Biochemist: Which surface does this minibinder cover? The target is an HTH gntR-type domain-containing protein from Burkholderiales.

Target sequence: MPPQPSQLFSIVPGSTDPIYRQLVDQVRRLVAGGQLAPGDALPSVREVALQLAVNPMTVSKAYGLLELEGLLERRRGIGMIVADRPAGRGGASAAGERLALLRPTLERAAREARELELDPDTVLSLFTTILKESP

Starting binder: GKIKELYKFMAKDPDEFEDFVFDEFGIENALELLDFADHVYDAFENGEPSKKEIEKLEKRYEKLRKKYGEESFEKLFDYFKKKQ

Predicted starting complex, target first:
């Protein structure tokens, strides 16, 4: 059974990122981090739309983009399934992929820090604190 | 009209609507159609769309119909009307 949408997704309605992009990025991170493994089913478009109060066609668009890039597969009778990826090497290569997924968020934060004229060491200290805070 | 019917199809069963669109139009064409469907859905979810909004959506619908195949859209309406 697929996990519940609230266990997978967290939508920020006021974000500068459109909802479909938030969904796409979150699926990418969950797969890269191993929380979604090849063969795992994602929740249906209806379930996501209902539980997250989002337009179901936005969810469909996000799933379609992930299918186009090969991360998800559509399986008749089941829904969207995490696709098998080429056999990869663990370790640094996998960590590099996860870091690359985080990079755009950090670049945005850095731009904002420069706009606020914050000292880089102060920003790094703040980020370290944030990483140590419980979710 | 056609726009309101499309909204009703999506609202009743979005998973089946998505499956049909992907099956009938293929993944690359389906993405543009789902973007259009996204706008149709939003137009009705925030109250009834104005006549101007409906006209704009109808013009876009006709362009997509000509671009991706009038027969495929007829199949779509036939399929989902039978499920009502």
């Amino acid at each position: 059974m697929p996990p519940q949408p609230s266990q997978l997704f967290s939508i920020v309605p006021g974000s500068t990122d459109p909802i479909y992009r938030q969904l796409v990025d979150q699926v990418r991170r969950l797969v890269a981090g191993g929380q979604l493994a090849p063969g795992d089913a994602l929740p249906s478009v209806r379930e996501v739309a209902l539980q997250l109060a989002v337009n179901p066609m936005t969810v469909s668009k996000a799933y379609g983009l992930l299918e186009l890039e090969g991360l998800l597969e559509r399986r008749r009778g089941i829904g969207m399934i995490v696709a098998d990826r080429p056999a990869g090497r663990g370790g640094a290569s996998a960590a590099g992929e996860r870091l690359a997924l985080l990079r755009p968020t950090l670049e945005r934060a850095a731009r904002e820090a420069r706009e606020l004229e914050l000292d880089p060491d102060t920003v790094l200290s703040l980020f370290t604190t944030i990483l140590k805070e419980s979710p | 009209g056609k726009i309101k019917e499309l909204y009703k199809f999506m609202a009743k069963d979005p998973d089946e609507f998505e499956d049909f669109v992907f099956d009938e139009f293929g993944i690359e064409n389906a993405l543009e159609l789902l973007d259009f469907a996204d706008h149709v859905y939003d137009a009705f979810e925030n109250g009834e769309p104005s006549k101007k909004e409906i006209e704009k959506l109808e013009k876009r619908y006709e362009k997509l119909r000509k671009k991706y195949g009038e027969e495929s859209f007829e199949k779509l309406f036939d399929y989902f009307k039978k499920k009502q």

Structural biologist: It covers the target's helix running from Pro56 to Leu68, flanked by Val45, Arg46 and Asn55 at one end and Arg74 and Arg76 at the other. Every structure and outcome here is computed rather than measured.

Biochemist: Each round alters the baseline, the best binder so far. What about phenylalanine 22 to histidine, in its second helix, against the target's Gly64 and Arg74?

Structural biologist: The modelled interface is about as good. Histidine keeps only Arg74, so the Gly64 contact seems dispensable.

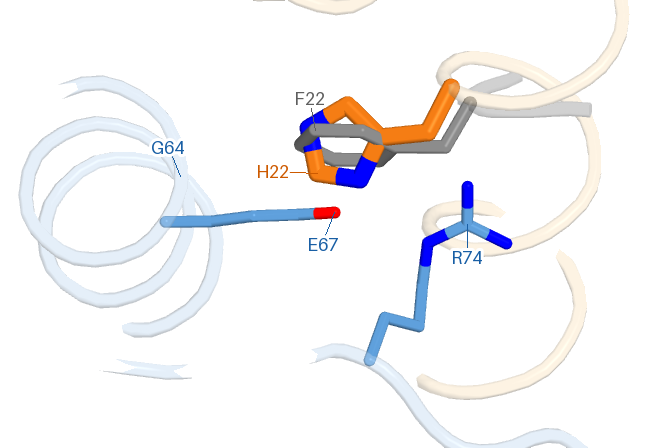
Phenylalanine 22 to histidine near Gly64, Glu67 and Arg74, with the old side chain gray, the new orange and target residues blue. Each close-up shows one of several predicted models, with close polar atoms joined by dashes; only those that persist from model to model count as bonds in the text.

Biochemist: Next come aspartate 23 to glutamate and, in a loop, isoleucine 27 to glutamine. The aspartate pairs with target Arg76; the isoleucine lies against Glu67 and Leu68.

Structural biologist: This binder is predicted to bind worse. Gln27 keeps both neighbors and hydrogen-bonds to Glu67's backbone, but Glu23 loses the salt bridge, a plausible cause that isn't tested alone.

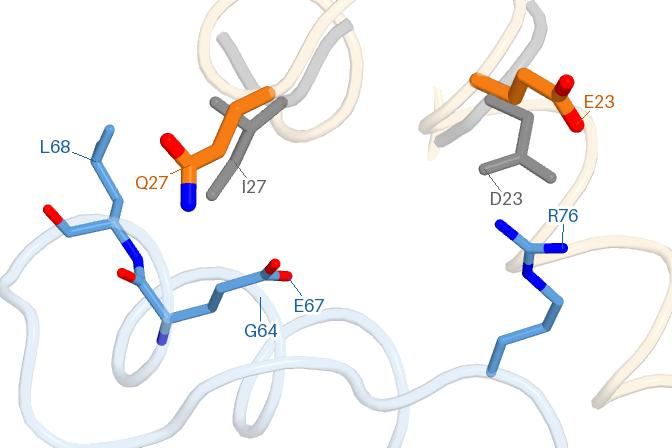
Isoleucine 27 to glutamine and aspartate 23 to glutamate, near target Glu67, Leu68 and Arg76.

Biochemist: And aspartate 15 to serine with leucine 31 to glutamine? Asp15 hydrogen-bonds to the target backbone at Val45 and Arg46, while Leu31, in the third helix, rests on Gly64, Leu65 and Leu68.

Structural biologist: The modelled interface deteriorates sharply. No reliable placement emerges, so new contacts can't be read. Weakening either the backbone anchor or the hydrophobic patch could explain it.

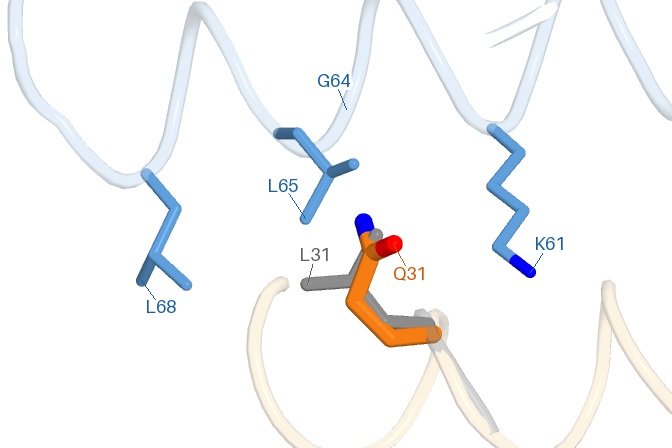
Leucine 31 to glutamine beside target Gly64, Leu65 and Leu68.

Biochemist: What of phenylalanine 17 to tyrosine plus tyrosine 41 to asparagine? The first touches target Met57, the second Asn55 and Pro56.

Structural biologist: Together they are expected to reduce affinity greatly. Again the binder's position is uncertain. Losing a ring against proline might hurt, as might adding a hydroxyl beside methionine.

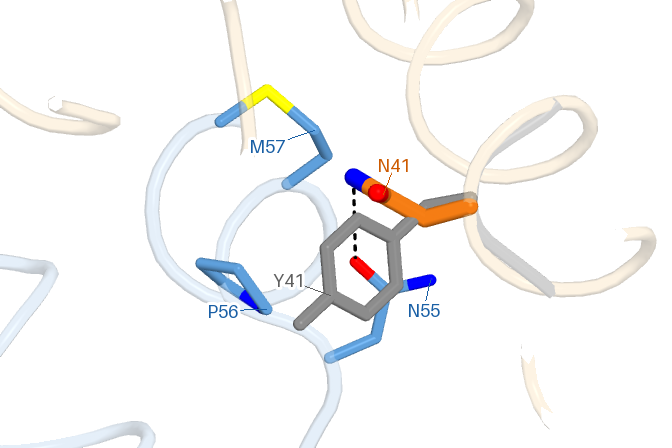
Tyrosine 41 to asparagine near target Asn55, Pro56 and Met57.

Biochemist: Methionine 10, in the first helix, also touches target Met57. How does methionine 10 to isoleucine fare?

Structural biologist: Predicted binding hardly changes. Isoleucine keeps that contact, so either hydrophobic shape apparently serves.

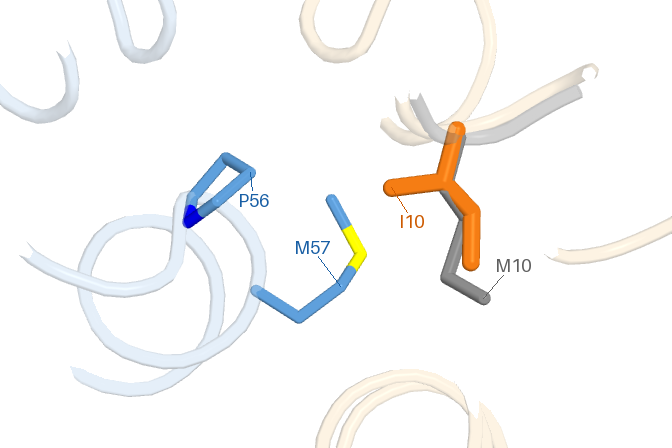
Methionine 10 to isoleucine near target Pro56 and Met57.

Biochemist: Then glutamate 28 to alanine with leucine 34 to methionine? Glu28 grazes target Leu68, and Leu34 sits against Ser60.

Structural biologist: The modelled interface holds roughly level. Ala28 makes no lasting contact, while Met34 reaches both Ser60 and Lys61, probably preserving leucine's nonpolar role.

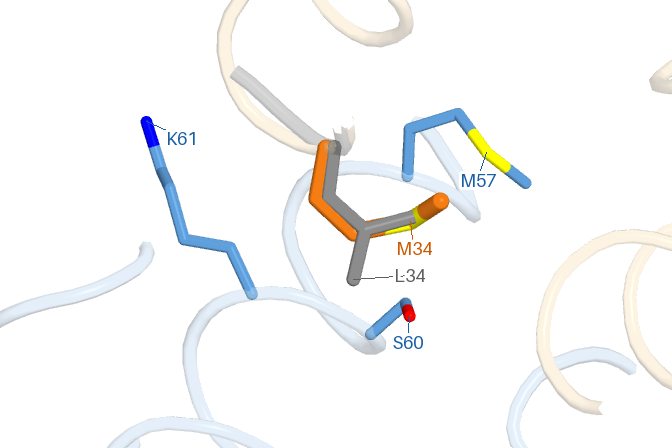
Leucine 34 to methionine near target Met57, Ser60 and Lys61.

Biochemist: What about isoleucine 27 to lysine, in the loop against target Glu67 and Leu68?

Structural biologist: It is predicted to bind better and becomes the baseline. Lysine still lies on Leu68. Its charge may suit nearby Glu67, but no salt bridge appears, so contacts don't settle the reason.

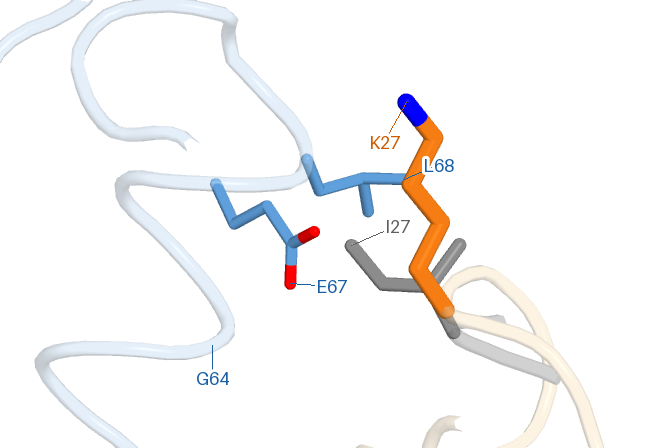
Isoleucine 27 to lysine near target Glu67 and Leu68.

Biochemist: And alanine 30 to glutamine, where the third helix has no consistent target contact?

Structural biologist: The modelled interface improves, and this substitution is carried forward too. Gln30 hydrogen-bonds to target Glu67 and Arg74, and binder Glu18 gains a salt bridge to Arg74, though Asp23 loses one and Phe22 leaves Gly64. The amide, both donor and acceptor, likely suits these oppositely charged partners.

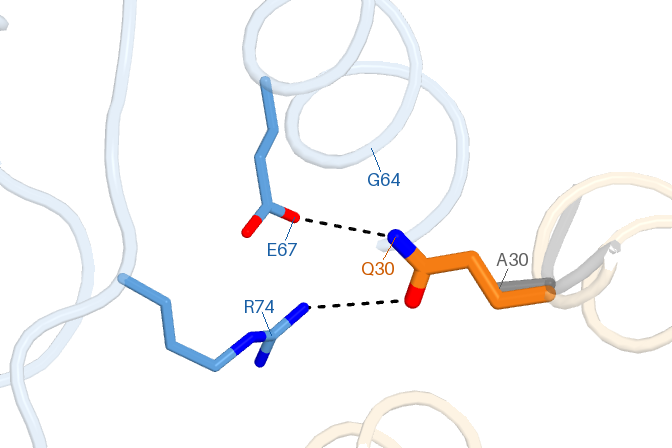
Alanine 30 to glutamine near target Gly64, Glu67 and Arg74.

Biochemist: Now phenylalanine 17 to leucine with aspartate 35 to asparagine? Phe17 meets target Met57, and Asp35 forms a salt bridge with Lys61.

Structural biologist: The pair is predicted to destabilize the complex. Leu17 retains Met57, Asn35 only hydrogen-bonds to Lys61, and binder Gln30 loses its bond to Arg74. The missing charge may matter, but so may the missing ring.

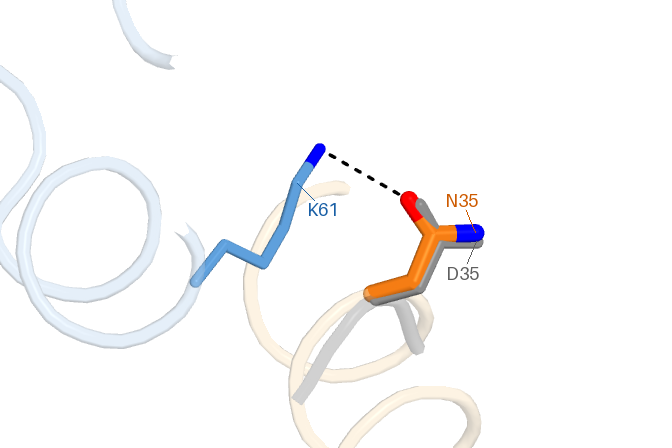
Aspartate 35 to asparagine beside target Lys61.

Biochemist: In the baseline, Phe22 leans on target Glu67 and Arg74. What does phenylalanine 22 to valine do?

Structural biologist: Expected affinity stays much the same. Valine keeps Arg74, while binder Gln30 picks up Gly64 and Asp15 picks up Ser44. A ring seems unnecessary here.

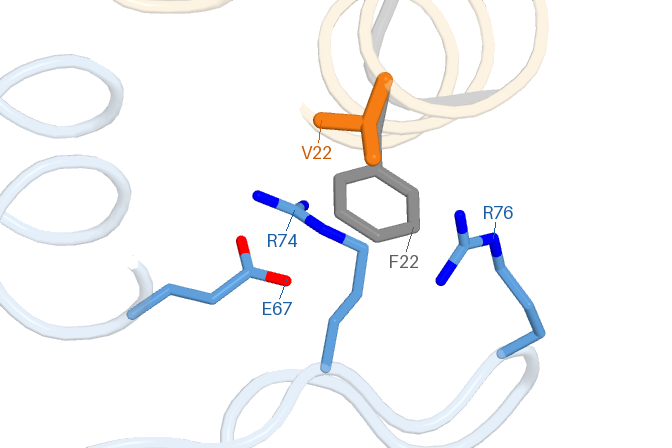
Phenylalanine 22 to valine near target Glu67, Arg74 and Arg76.

Biochemist: How about leucine 34 to glutamate, where it covers target Ser60 and Lys61?

Structural biologist: That is predicted to bind far worse. Glu34 hydrogen-bonds to Ser60 but no longer lies against Lys61. One hydrogen bond probably can't repay stripping water from a carboxylate where leucine or methionine fits.

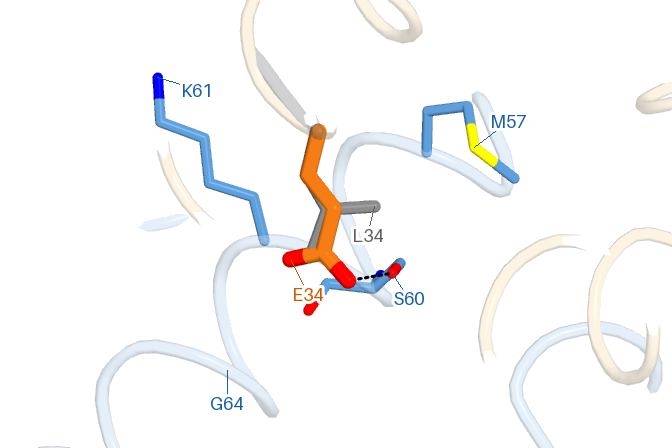
Leucine 34 to glutamate near target Met57, Ser60 and Lys61.

Biochemist: And aspartate 23 to tyrosine with leucine 31 to asparagine? Asp23 pairs with target Arg76; Leu31 spans Gly64, Leu65 and Leu68.

Structural biologist: A large deterioration of the modelled interface follows. Tyr23 lies against Arg74 and Arg76 without a salt bridge, Asn31 keeps only Leu65, and binder Asp38 loses its bridge to Lys61. Either substitution could be responsible.

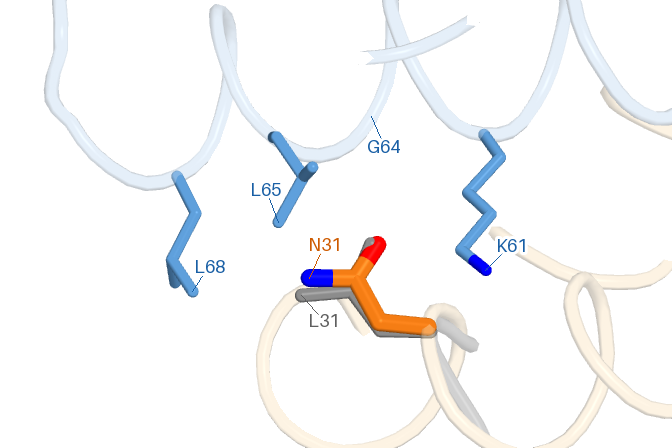
Leucine 31 to asparagine near target Gly64, Leu65 and Leu68.

Biochemist: What about aspartate 19 to glutamine plus glutamine 30 to histidine? Asp19 forms a salt bridge with target Arg74, and Gln30 hydrogen-bonds to Glu67 and Arg74.

Structural biologist: Predicted binding is essentially unchanged. Gln19 hydrogen-bonds to Arg74, while His30 only brushes Gly64, Glu67 and Arg74. The contacts don't explain this tolerance, which suggests Gln30's hydrogen bonds aren't essential.

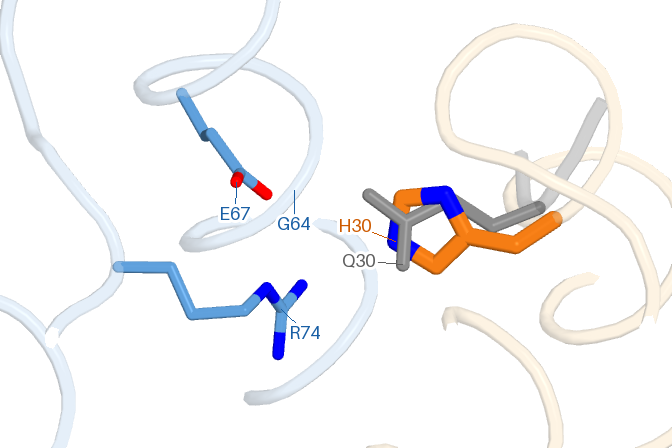
Glutamine 30 to histidine near target Gly64, Glu67 and Arg74.

Biochemist: And leucine 31 to tyrosine alone, on the target's Gly64, Leu65 and Leu68 patch?

Structural biologist: It is expected to reduce affinity. Tyrosine touches Lys61 and Leu65, giving up Gly64 and Leu68. Considering the glutamine and asparagine rounds too, I infer that this patch prefers leucine's compact, nonpolar shape.

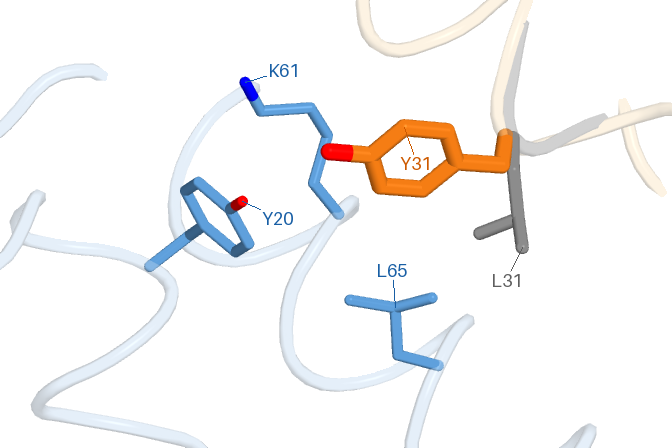
Leucine 31 to tyrosine near target Tyr20, Lys61 and Leu65, with the old binder overlaid on the new pose.

Biochemist: What happens with glutamate 18 to alanine and aspartate 38 to glutamate? Glu18 touches target Ser60 and pairs with Arg74. Asp38 hydrogen-bonds to Asn55 and Thr58, rests on Met57 and pairs with Lys61.

Structural biologist: They are predicted to stabilize the complex, and both enter the baseline. Ala18 scarcely reaches its old partners. Glu38 keeps the Lys61 bridge, the Thr58 bond and a backbone bond to Asn55, and now nestles against Thr58 as well as Met57. Longer reach may help, or less acid crowding around Arg74; neither substitution is isolated.

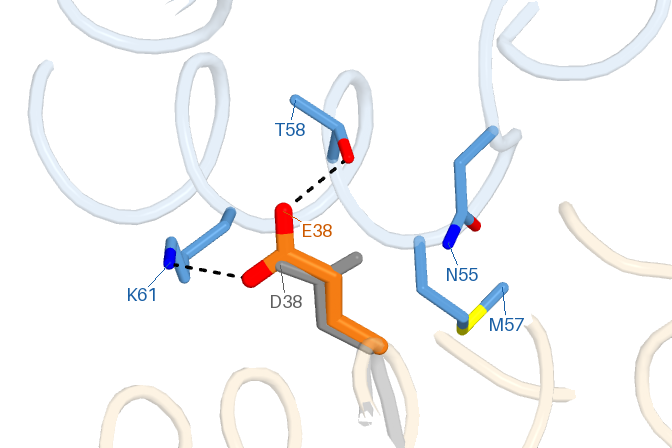
Aspartate 38 to glutamate near target Asn55, Met57, Thr58 and Lys61.

Biochemist: And methionine 10 to isoleucine, against target Met57, with glutamate 74 to glutamine in the binder's fifth helix, off the interface?

Structural biologist: Neither gain nor loss stands out in predicted binding. Ile10 again keeps Met57 and Gln74 has no stable target partner, which probably explains it.

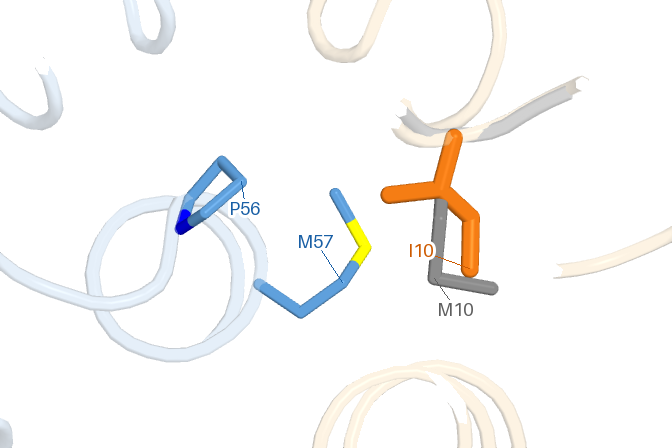
Methionine 10 to isoleucine beside target Pro56 and Met57.

Biochemist: What of phenylalanine 9 to tyrosine and leucine 76 to isoleucine, in the binder's first and fifth helices? Neither regularly touches the target.

Structural biologist: The modelled interface is comparable. Nor do the replacements engage it, so little effect seems reasonable.

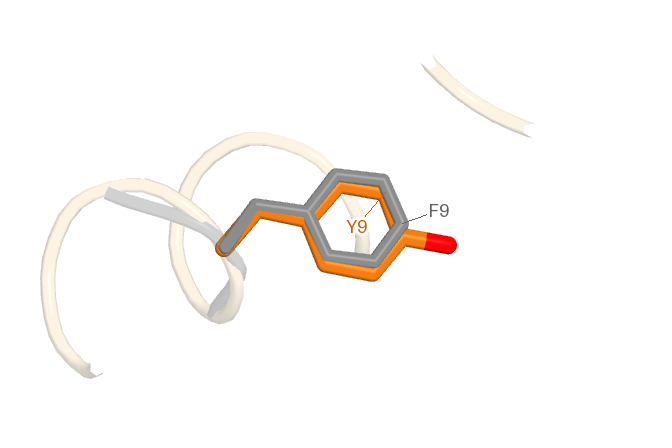
Phenylalanine 9 to tyrosine, with no target residue close enough to draw.

Biochemist: Which design comes out best overall?

Structural biologist: The one with Ala18, Lys27, Gln30 and Glu38. It is predicted to bind far better than the start, with a confidently modelled interface.

Final binder: GKIKELYKFMAKDPDEFADFVFDEFGKENQLELLDFAEHVYDAFENGEPSKKEIEKLEKRYEKLRKKYGEESFEKLFDYFKKKQ

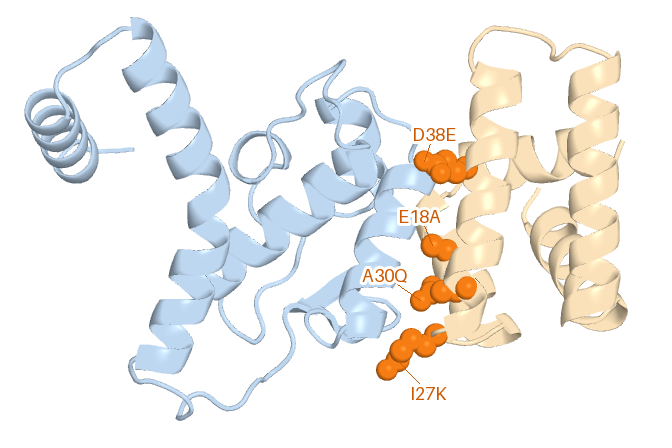
The whole final complex, target pale blue and binder pale orange, with side chains differing from the start as orange spheres.

Biochemist: So what does this target want from a binder?

Structural biologist: The predictions favor nonpolar side chains along its helix, most clearly leucine at binder position 31 over Gly64 and Leu65, and leucine or methionine at 34 over Ser60 and Lys61. They favor lysine at 27 near the target's Glu67 and Leu68, and glutamine over alanine at 30, facing Glu67 and Arg74.

Paired substitutions give weaker support for keeping binder Phe17 on Met57, Tyr41 on Pro56, Asp15 at the Val45 and Arg46 backbone, Asp23 at Arg76 and Asp35 at Lys61. Glu38, also facing Lys61, is favored together with Ala18. Binder positions 10 and 22 tolerate the alternatives tried. The predictions argue against an acid at 34, a bulky or polar residue at 31, and probably losing the salt bridges from 23 and 35.